Tuning a minibinder against a putative Se/S carrier domain

The binder covered a patch made of one helix, the loop leading into it and neighbouring strands on a putative Se/S carrier protein-like domain-containing protein from Bacillota. This surface offered arginines, polar side chains, small hydrophobic residues and exposed backbone.

The target sequence was: MEEYLITARSVTHAQRMAQALERRGLHTVVARAPMGLTGKGCGYVLRLRGREKAAAAWGLLREMGFSPAQVFQRWDDGYSEVEL

The starting design, a 66-residue minibinder, was: NSELTEEERVAAWRLRNLQPAIEEAGMSPSEYIEAIIENDPDADEDDKKVYRKVLKYIEKIKRENQ

Computed backbone of the complex, before any changes:
């Protein structure tokens, strides 16, 4: 199953987004961003499984006024930035 | 649990939501939350209030598990 990572700049921003998604029925967890994902060093991601859920989360976060910067698709051997 | 207050349910959710990050850090849950309060520049006073409720919840479950 495809895993998607929505970037957040801090654990607090990530938790605010995750809580807002949870209230809308979208479950996600917060994890540290994998090394090298954004080129900015440390950060956090929301993890979601499936393209439909990731696209819904991305759209809802933007609609609610959050500004998530990027979304990536996780592969066995790395990550690709995608557009949802 | 059905026995938790609403405040405790939210705290439990927040703690579980961070479980992957806490495990990766190799810290106790309390240490991790305290570090956020101390060091996360994006945590305002309302965020810190929520994090302190999470700490209270962690202490409650520690007491109950002794």
């Amino acid at each position: 199953m495809e895993e998607y990572l929505i970037t957040a700049r801090s654990v607090t921003h990530a938790q605010r987004m995750a809580q807002a998604l949870e209230r809308r029925g979208l479950h996600t967890v917060v994890a540290r961003a994998p090394m090298g994902l954004t080129g900015k060093g440390c950060g956090y991601v929301l993890r979601l499984r499936g393209r439909e859920k990731a696209a819904a989360a991305w759209g809802l976060l933007r609609e609610m006024g959050f500004s998530p910067a990027q979304v990536f698709q996780r592969w066995d051997d790395g990550y690709s930035e995608v557009e949802l | 649990n059905s026995e938790l207050t609403e405040e405790e349910r939210v705290a439990a959710w927040r703690l579980r939501n961070l479980q992957p990050a806490i495990e990766e850090a190799g810290m106790s849950p309390s240490e991790y939350i305290e570090a956020i309060i101390e060091n996360d520049p994006d945590a305002d006073e309302d965020d810190k209030k929520v994090y302190r409720k999470v700490l209270k919840y962690i202490e409650k479950i520690k007491r109950e598990n002794q």

All structures were computed, and each statement about binding came from a prediction for the interface, with nothing measured.

The binder's first helix ran across the target's helix and strands, while its acidic loop approached target R9, S10, T12 and R16. In each round, a script mutated the running best. Residues belong to the binder unless marked as the target's.

Round 1 introduced P20E and E24D, and predicted binding was improved. In the first helix, P20 had rested against target V29, A31 and R47, whereas E20 formed a salt bridge with that arginine. D24 likewise turned packing against target R32 into a salt bridge. Charge pairing probably outweighed a lost hydrogen bond from R14 to target Q15. Both mutations were carried forward.

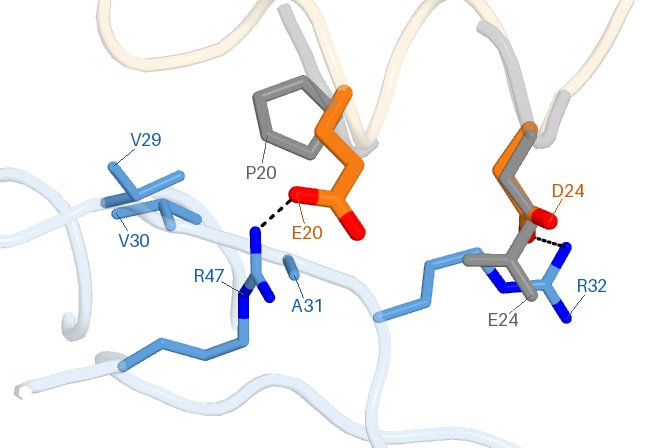
P20E and E24D beside target R47 and R32, with old side chains gray, new ones orange and target residues blue. Dashes in these pictures mark polar contacts in a single prediction; some don't hold up in repeat predictions, and the text doesn't count them.

In round 2, R14W and I37L gave a poorer predicted binder. On the first helix, tryptophan still lay against target Q15 but lacked arginine's hydrogen bond to target Q19, and N17 lost its bond to the backbone of target T28. Position 37, in the second helix, made no steady contact either way. Neither mutation was kept.

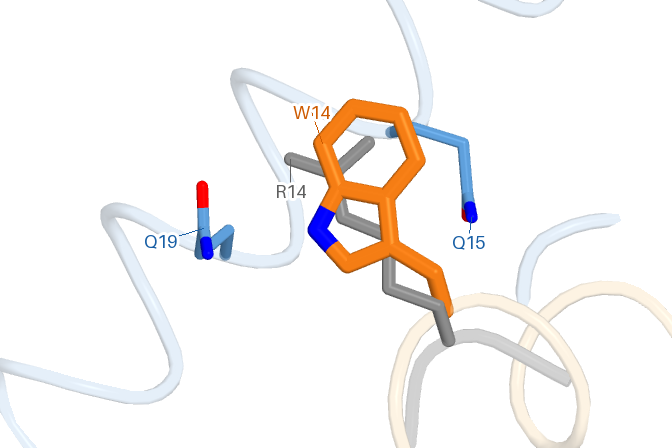
R14W with target Q15 and Q19.

Round 3 paired Y32F with A43V and left predicted binding essentially unchanged. Removing the hydroxyl from Y32, in the second helix, cost a hydrogen bond to target Y44, while loop position 43 still only grazed target T12. New hydrogen bonds from D40 may have compensated. The running best stood.

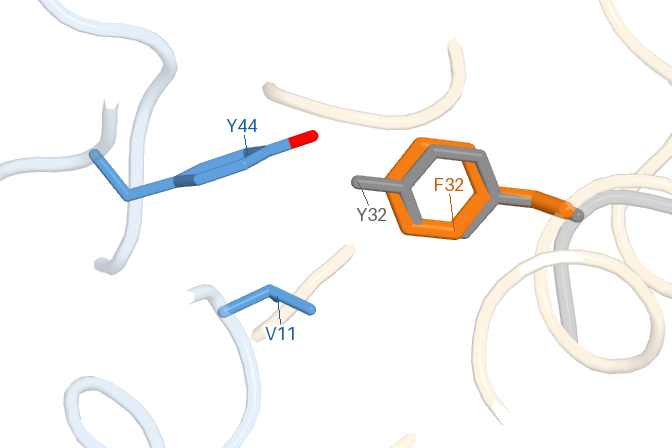
Y32F with target V11 and Y44.

With A21P and K48R in round 4, the modelled interface deteriorated. Proline packed against target V30, A31 and Y44, where alanine had made little contact, but L18 lost its packing against target V30. Proline lacks a backbone NH and may have distorted the first helix. Position 48 had no steady contact before or after, and the pair was dropped.

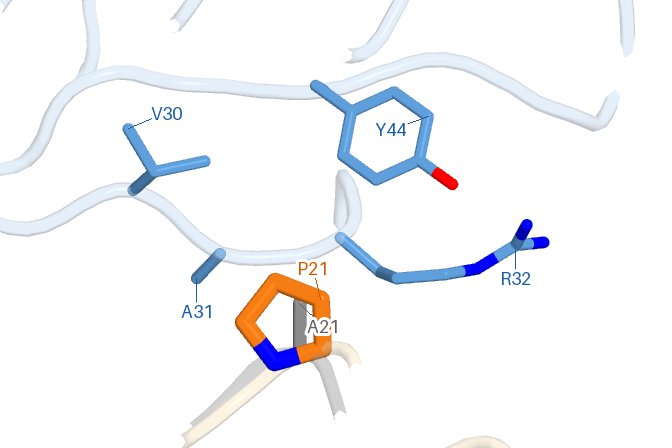
A21P with target V30, A31 and Y44.

Round 5, combining R14W and N17G, was expected to reduce affinity greatly and was rejected. N17 had hydrogen-bonded to target Q15 and the backbone of target T28 and V30, linking the target's helix and strand edge. Glycine kept none of these bonds, and W14 again missed target Q19. Losing that link plausibly added to the damage.

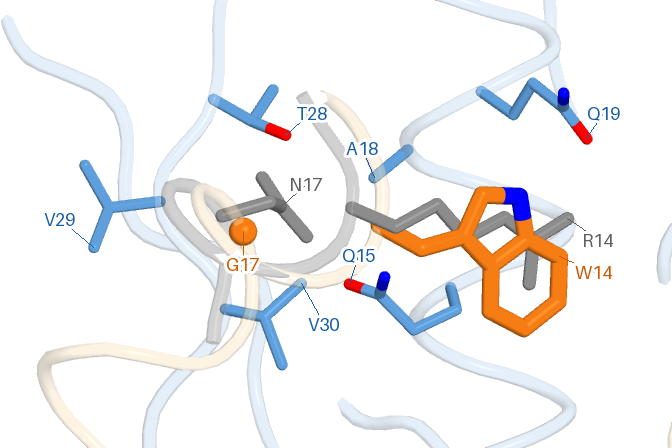
N17G and R14W with target Q15, Q19, T28 and V30.

Round 6 brought D44N and D47G, and predicted binding was sharply reduced. D44 in the loop and D47 in the third helix had both formed salt bridges with target R16. Removing both charges may have been too costly, but the discarded variant could not be placed reliably, so its contacts were unknown.

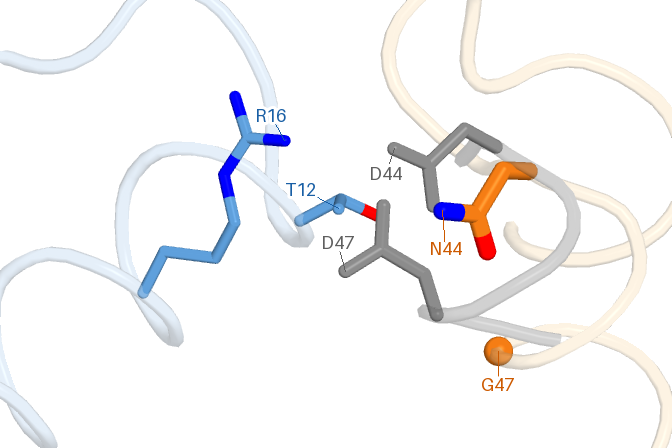
D47G and D44N with target T12 and R16.

In round 7, I36W and D44Q produced a much poorer predicted binder and were dropped. I36, in the second helix, had packed against target V11, and tryptophan added packing and a hydrogen bond with target T12. Q44 gave up the salt bridge to target R16. Extra bulk, lost charge or both could have been responsible.

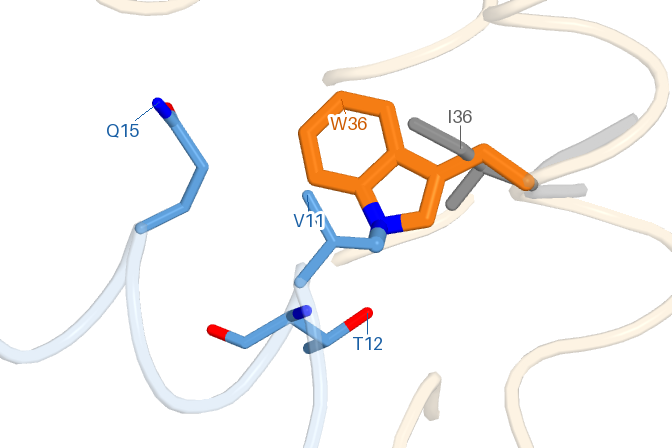
I36W with target V11, T12 and Q15.

When round 8 combined A21P with Y51I, the modelled interface deteriorated severely. Isoleucine could not supply the hydrogen bond that Y51, in the third helix, had made to target T12, and proline may again have strained the first helix. No dependable pose emerged to test either idea, and neither mutation was retained.

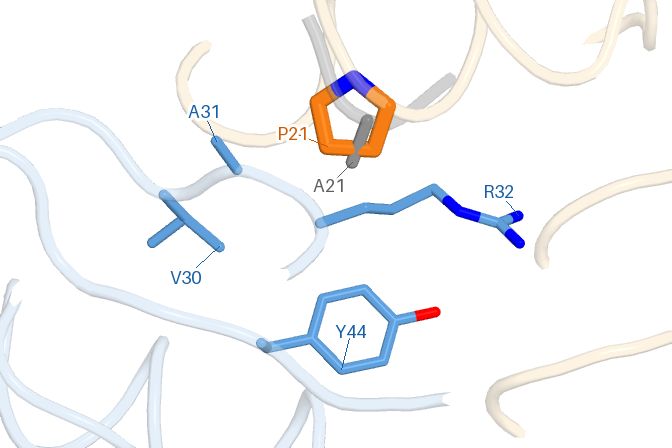
A21P with target V30, A31, R32 and Y44.

Round 9 tried W13R and D42Y, which reduced predicted binding. W13 had spread its ring over target A18, Q19 and E22, but arginine reached only the glutamate. In the loop, Y42 lost aspartate's salt bridge to target R9 and hydrogen bond to target S10. Either mutation could explain the decline, and both were discarded.

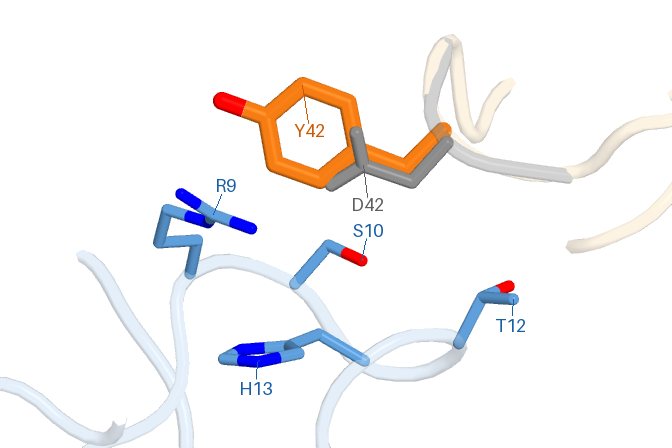
D42Y with target R9, S10 and H13.

E34R and V50M, in round 10, made a better predicted binder and joined the running best. These positions, in the second and third helices, had no steady target contact before or after. R14 regained its hydrogen bond to target Q15, but the contacts did not show how the mutations helped.

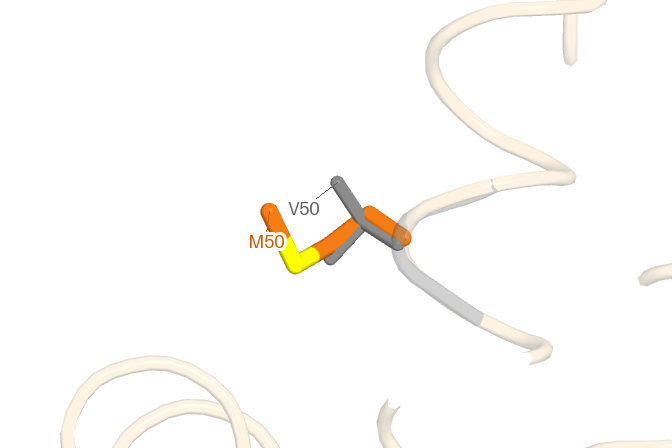
V50M, with no target residue near enough to draw.

Round 11 coupled R14W to Y57L, and predicted binding was greatly reduced. The bond to target Q19 disappeared again, and N17 lost its hydrogen bonds to the backbone of target T28 and V30. Position 57 had no steady target contact, so any contribution from it was presumably indirect. The pair was rejected.

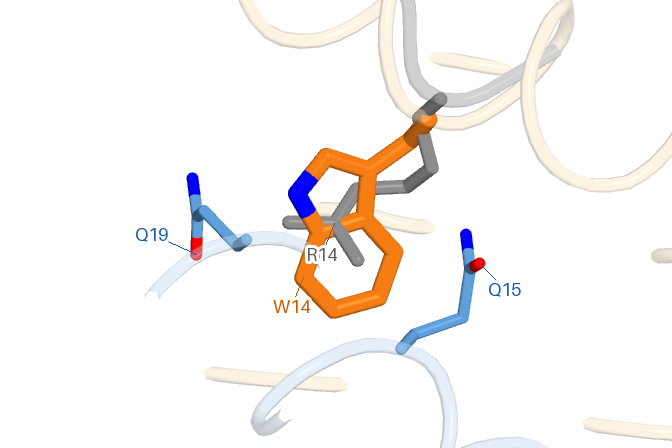
R14W beside target Q15 and Q19.

In round 12, Y32F returned with K53A, and the modelled interface improved. F32 again gave up the hydrogen bond to target Y44, and position 53, in the third helix, made no lasting contact in either form. The contacts left the gain unexplained, though the hydroxyl appeared dispensable. Both mutations were kept.

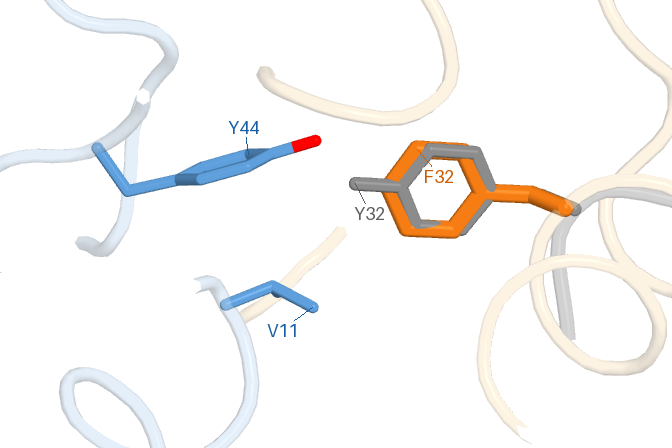
Y32F beside target V11 and Y44.

Round 13, with R14N and A43S, was expected to reduce affinity substantially and was not adopted. Asparagine preserved hydrogen bonds to target Q15 and Q19 but lost the packing against the former, and N17 lost its bonds to the target backbone. S43, like alanine, only brushed target T12. Arginine's length may therefore have helped to seat the first helix.

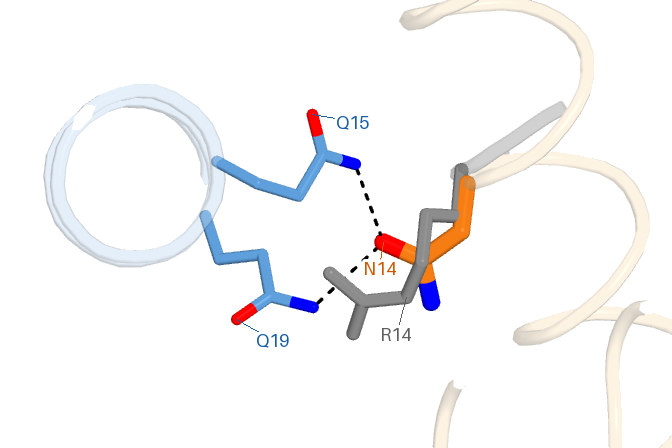
R14N with target Q15 and Q19.

After D40E and D44I in round 14, predicted binding was about the same, so the running best remained. E40 kept the hydrogen bonds to target T12 and added one to the backbone of target V11, while I44 lost the salt bridge to target R16. Either the effects cancelled, or D47 was a sufficient partner for that arginine.

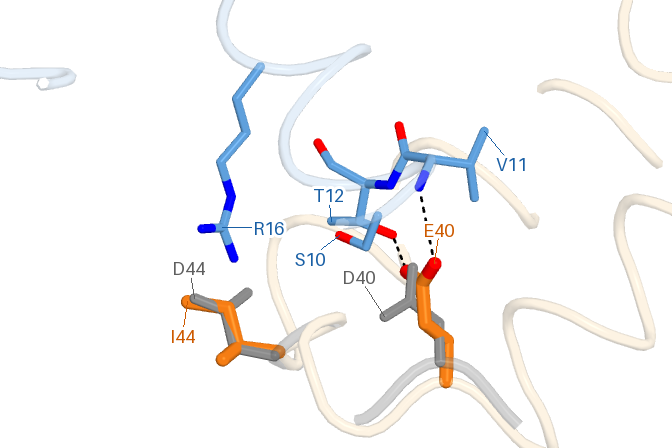
D40E and D44I with target V11, T12 and R16.

Round 15 introduced V10T and E20T with no appreciable change in predicted binding. Position 10 stayed in only faint contact with target Q19. T20 traded the salt bridge to target R47 for packing against target A31, and W13 gained a hydrogen bond to target E22. The bridge thus seemed replaceable, but neither mutation was carried forward.

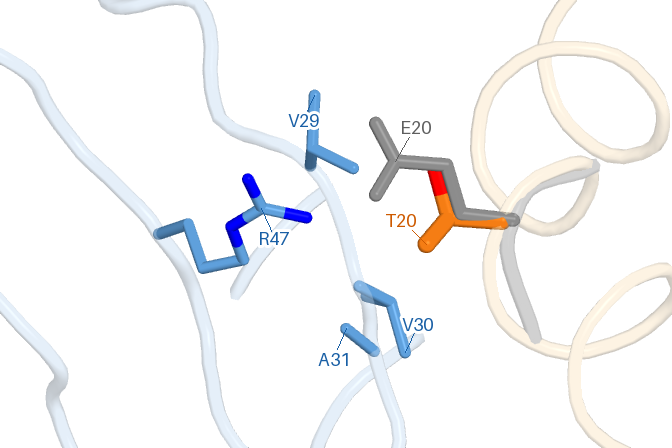
E20T with target V29, A31 and R47.

N17T and D42K gave a poorer predicted binder in round 16 and were dropped. Threonine retained hydrogen bonds to target Q15 and V30 but not to target T28. Lysine placed a positive charge near target R9, probably replacing attraction with repulsion.

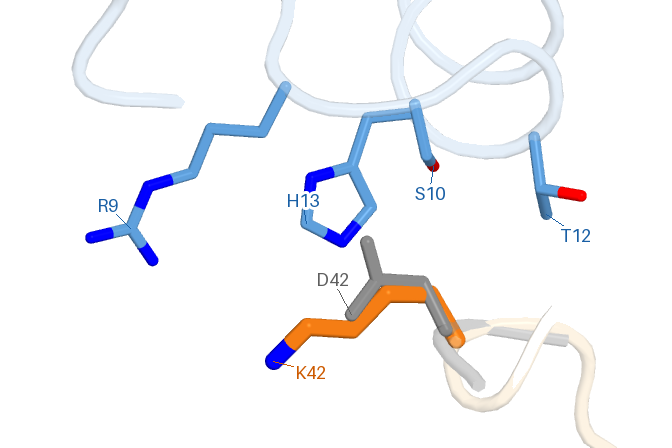
D42K with target R9, S10 and H13.

Round 18 followed the same positions after an intervening test, so round 17 comes first: with R14G and A21S, the modelled interface deteriorated markedly. Serine gained a hydrogen bond to the backbone of target V30, but glycine gave up arginine's bonds to target Q15 and Q19, and N17 lost its bond to target T28. The losses apparently dominated, and the pair was discarded.

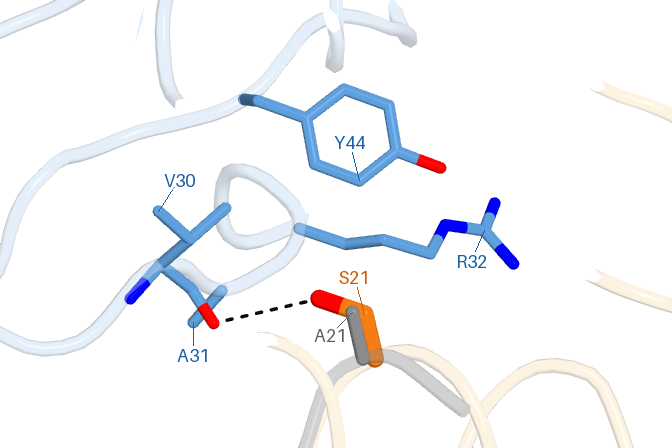
A21S with target V30, A31 and Y44.

In round 18, N17I and D42N reduced predicted binding and were not kept. Isoleucine preserved the backbone pairing with target V30, but its nonpolar side chain could not hydrogen-bond to target Q15 or T28. N42, similar to aspartate in size but neutral, lost the salt bridge to target R9 and the hydrogen bond to target S10. The two effects could not be separated.

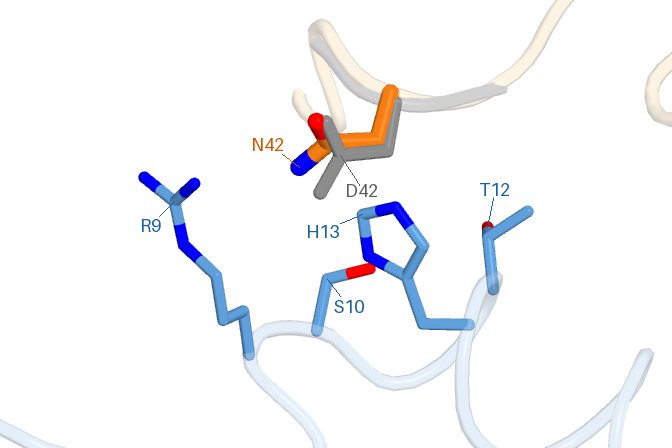
D42N with target R9, S10 and H13.

The overall best design came from round 12 and carried P20E, E24D, Y32F, E34R, V50M and K53A. It was a far better predicted binder than the start, with a confidently modelled interface.

Its sequence was: NSELTEEERVAAWRLRNLQEAIEDAGMSPSEFIRAIIENDPDADEDDKKMYRAVLKYIEKIKRENQ

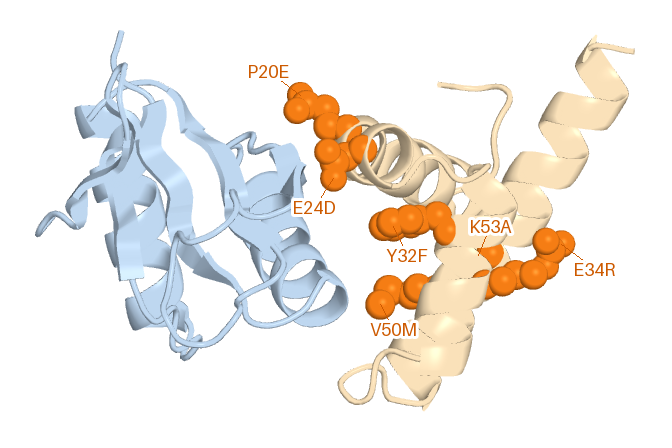
The whole final complex, with the target pale blue, the binder pale orange and side chains that differ from the start as orange spheres.

For this target, the predictions favored a first helix with a broad aromatic ring at position 13, a long arginine at 14 to engage target Q15 and Q19, and asparagine at 17 to reach the target backbone. Hydrophobic L18 and I36 covered target V30 and V11, while D40 and Y51 hydrogen-bonded to target T12. Acids suited the target's arginines, especially D42 opposite target R9 and at least one of D44 and D47 opposite target R16. The bridge from E20 to target R47 seemed less critical, and D24 was not among the final steady contacts.

Because mutations came in pairs, these preferences remained inferences. The predictions argued against replacing R14, N17 or D42, putting proline at position 21, or removing both acids facing target R16. They favored preserving this polar network while exploring positions outside the interface, and added contacts alone did not ensure better predicted binding.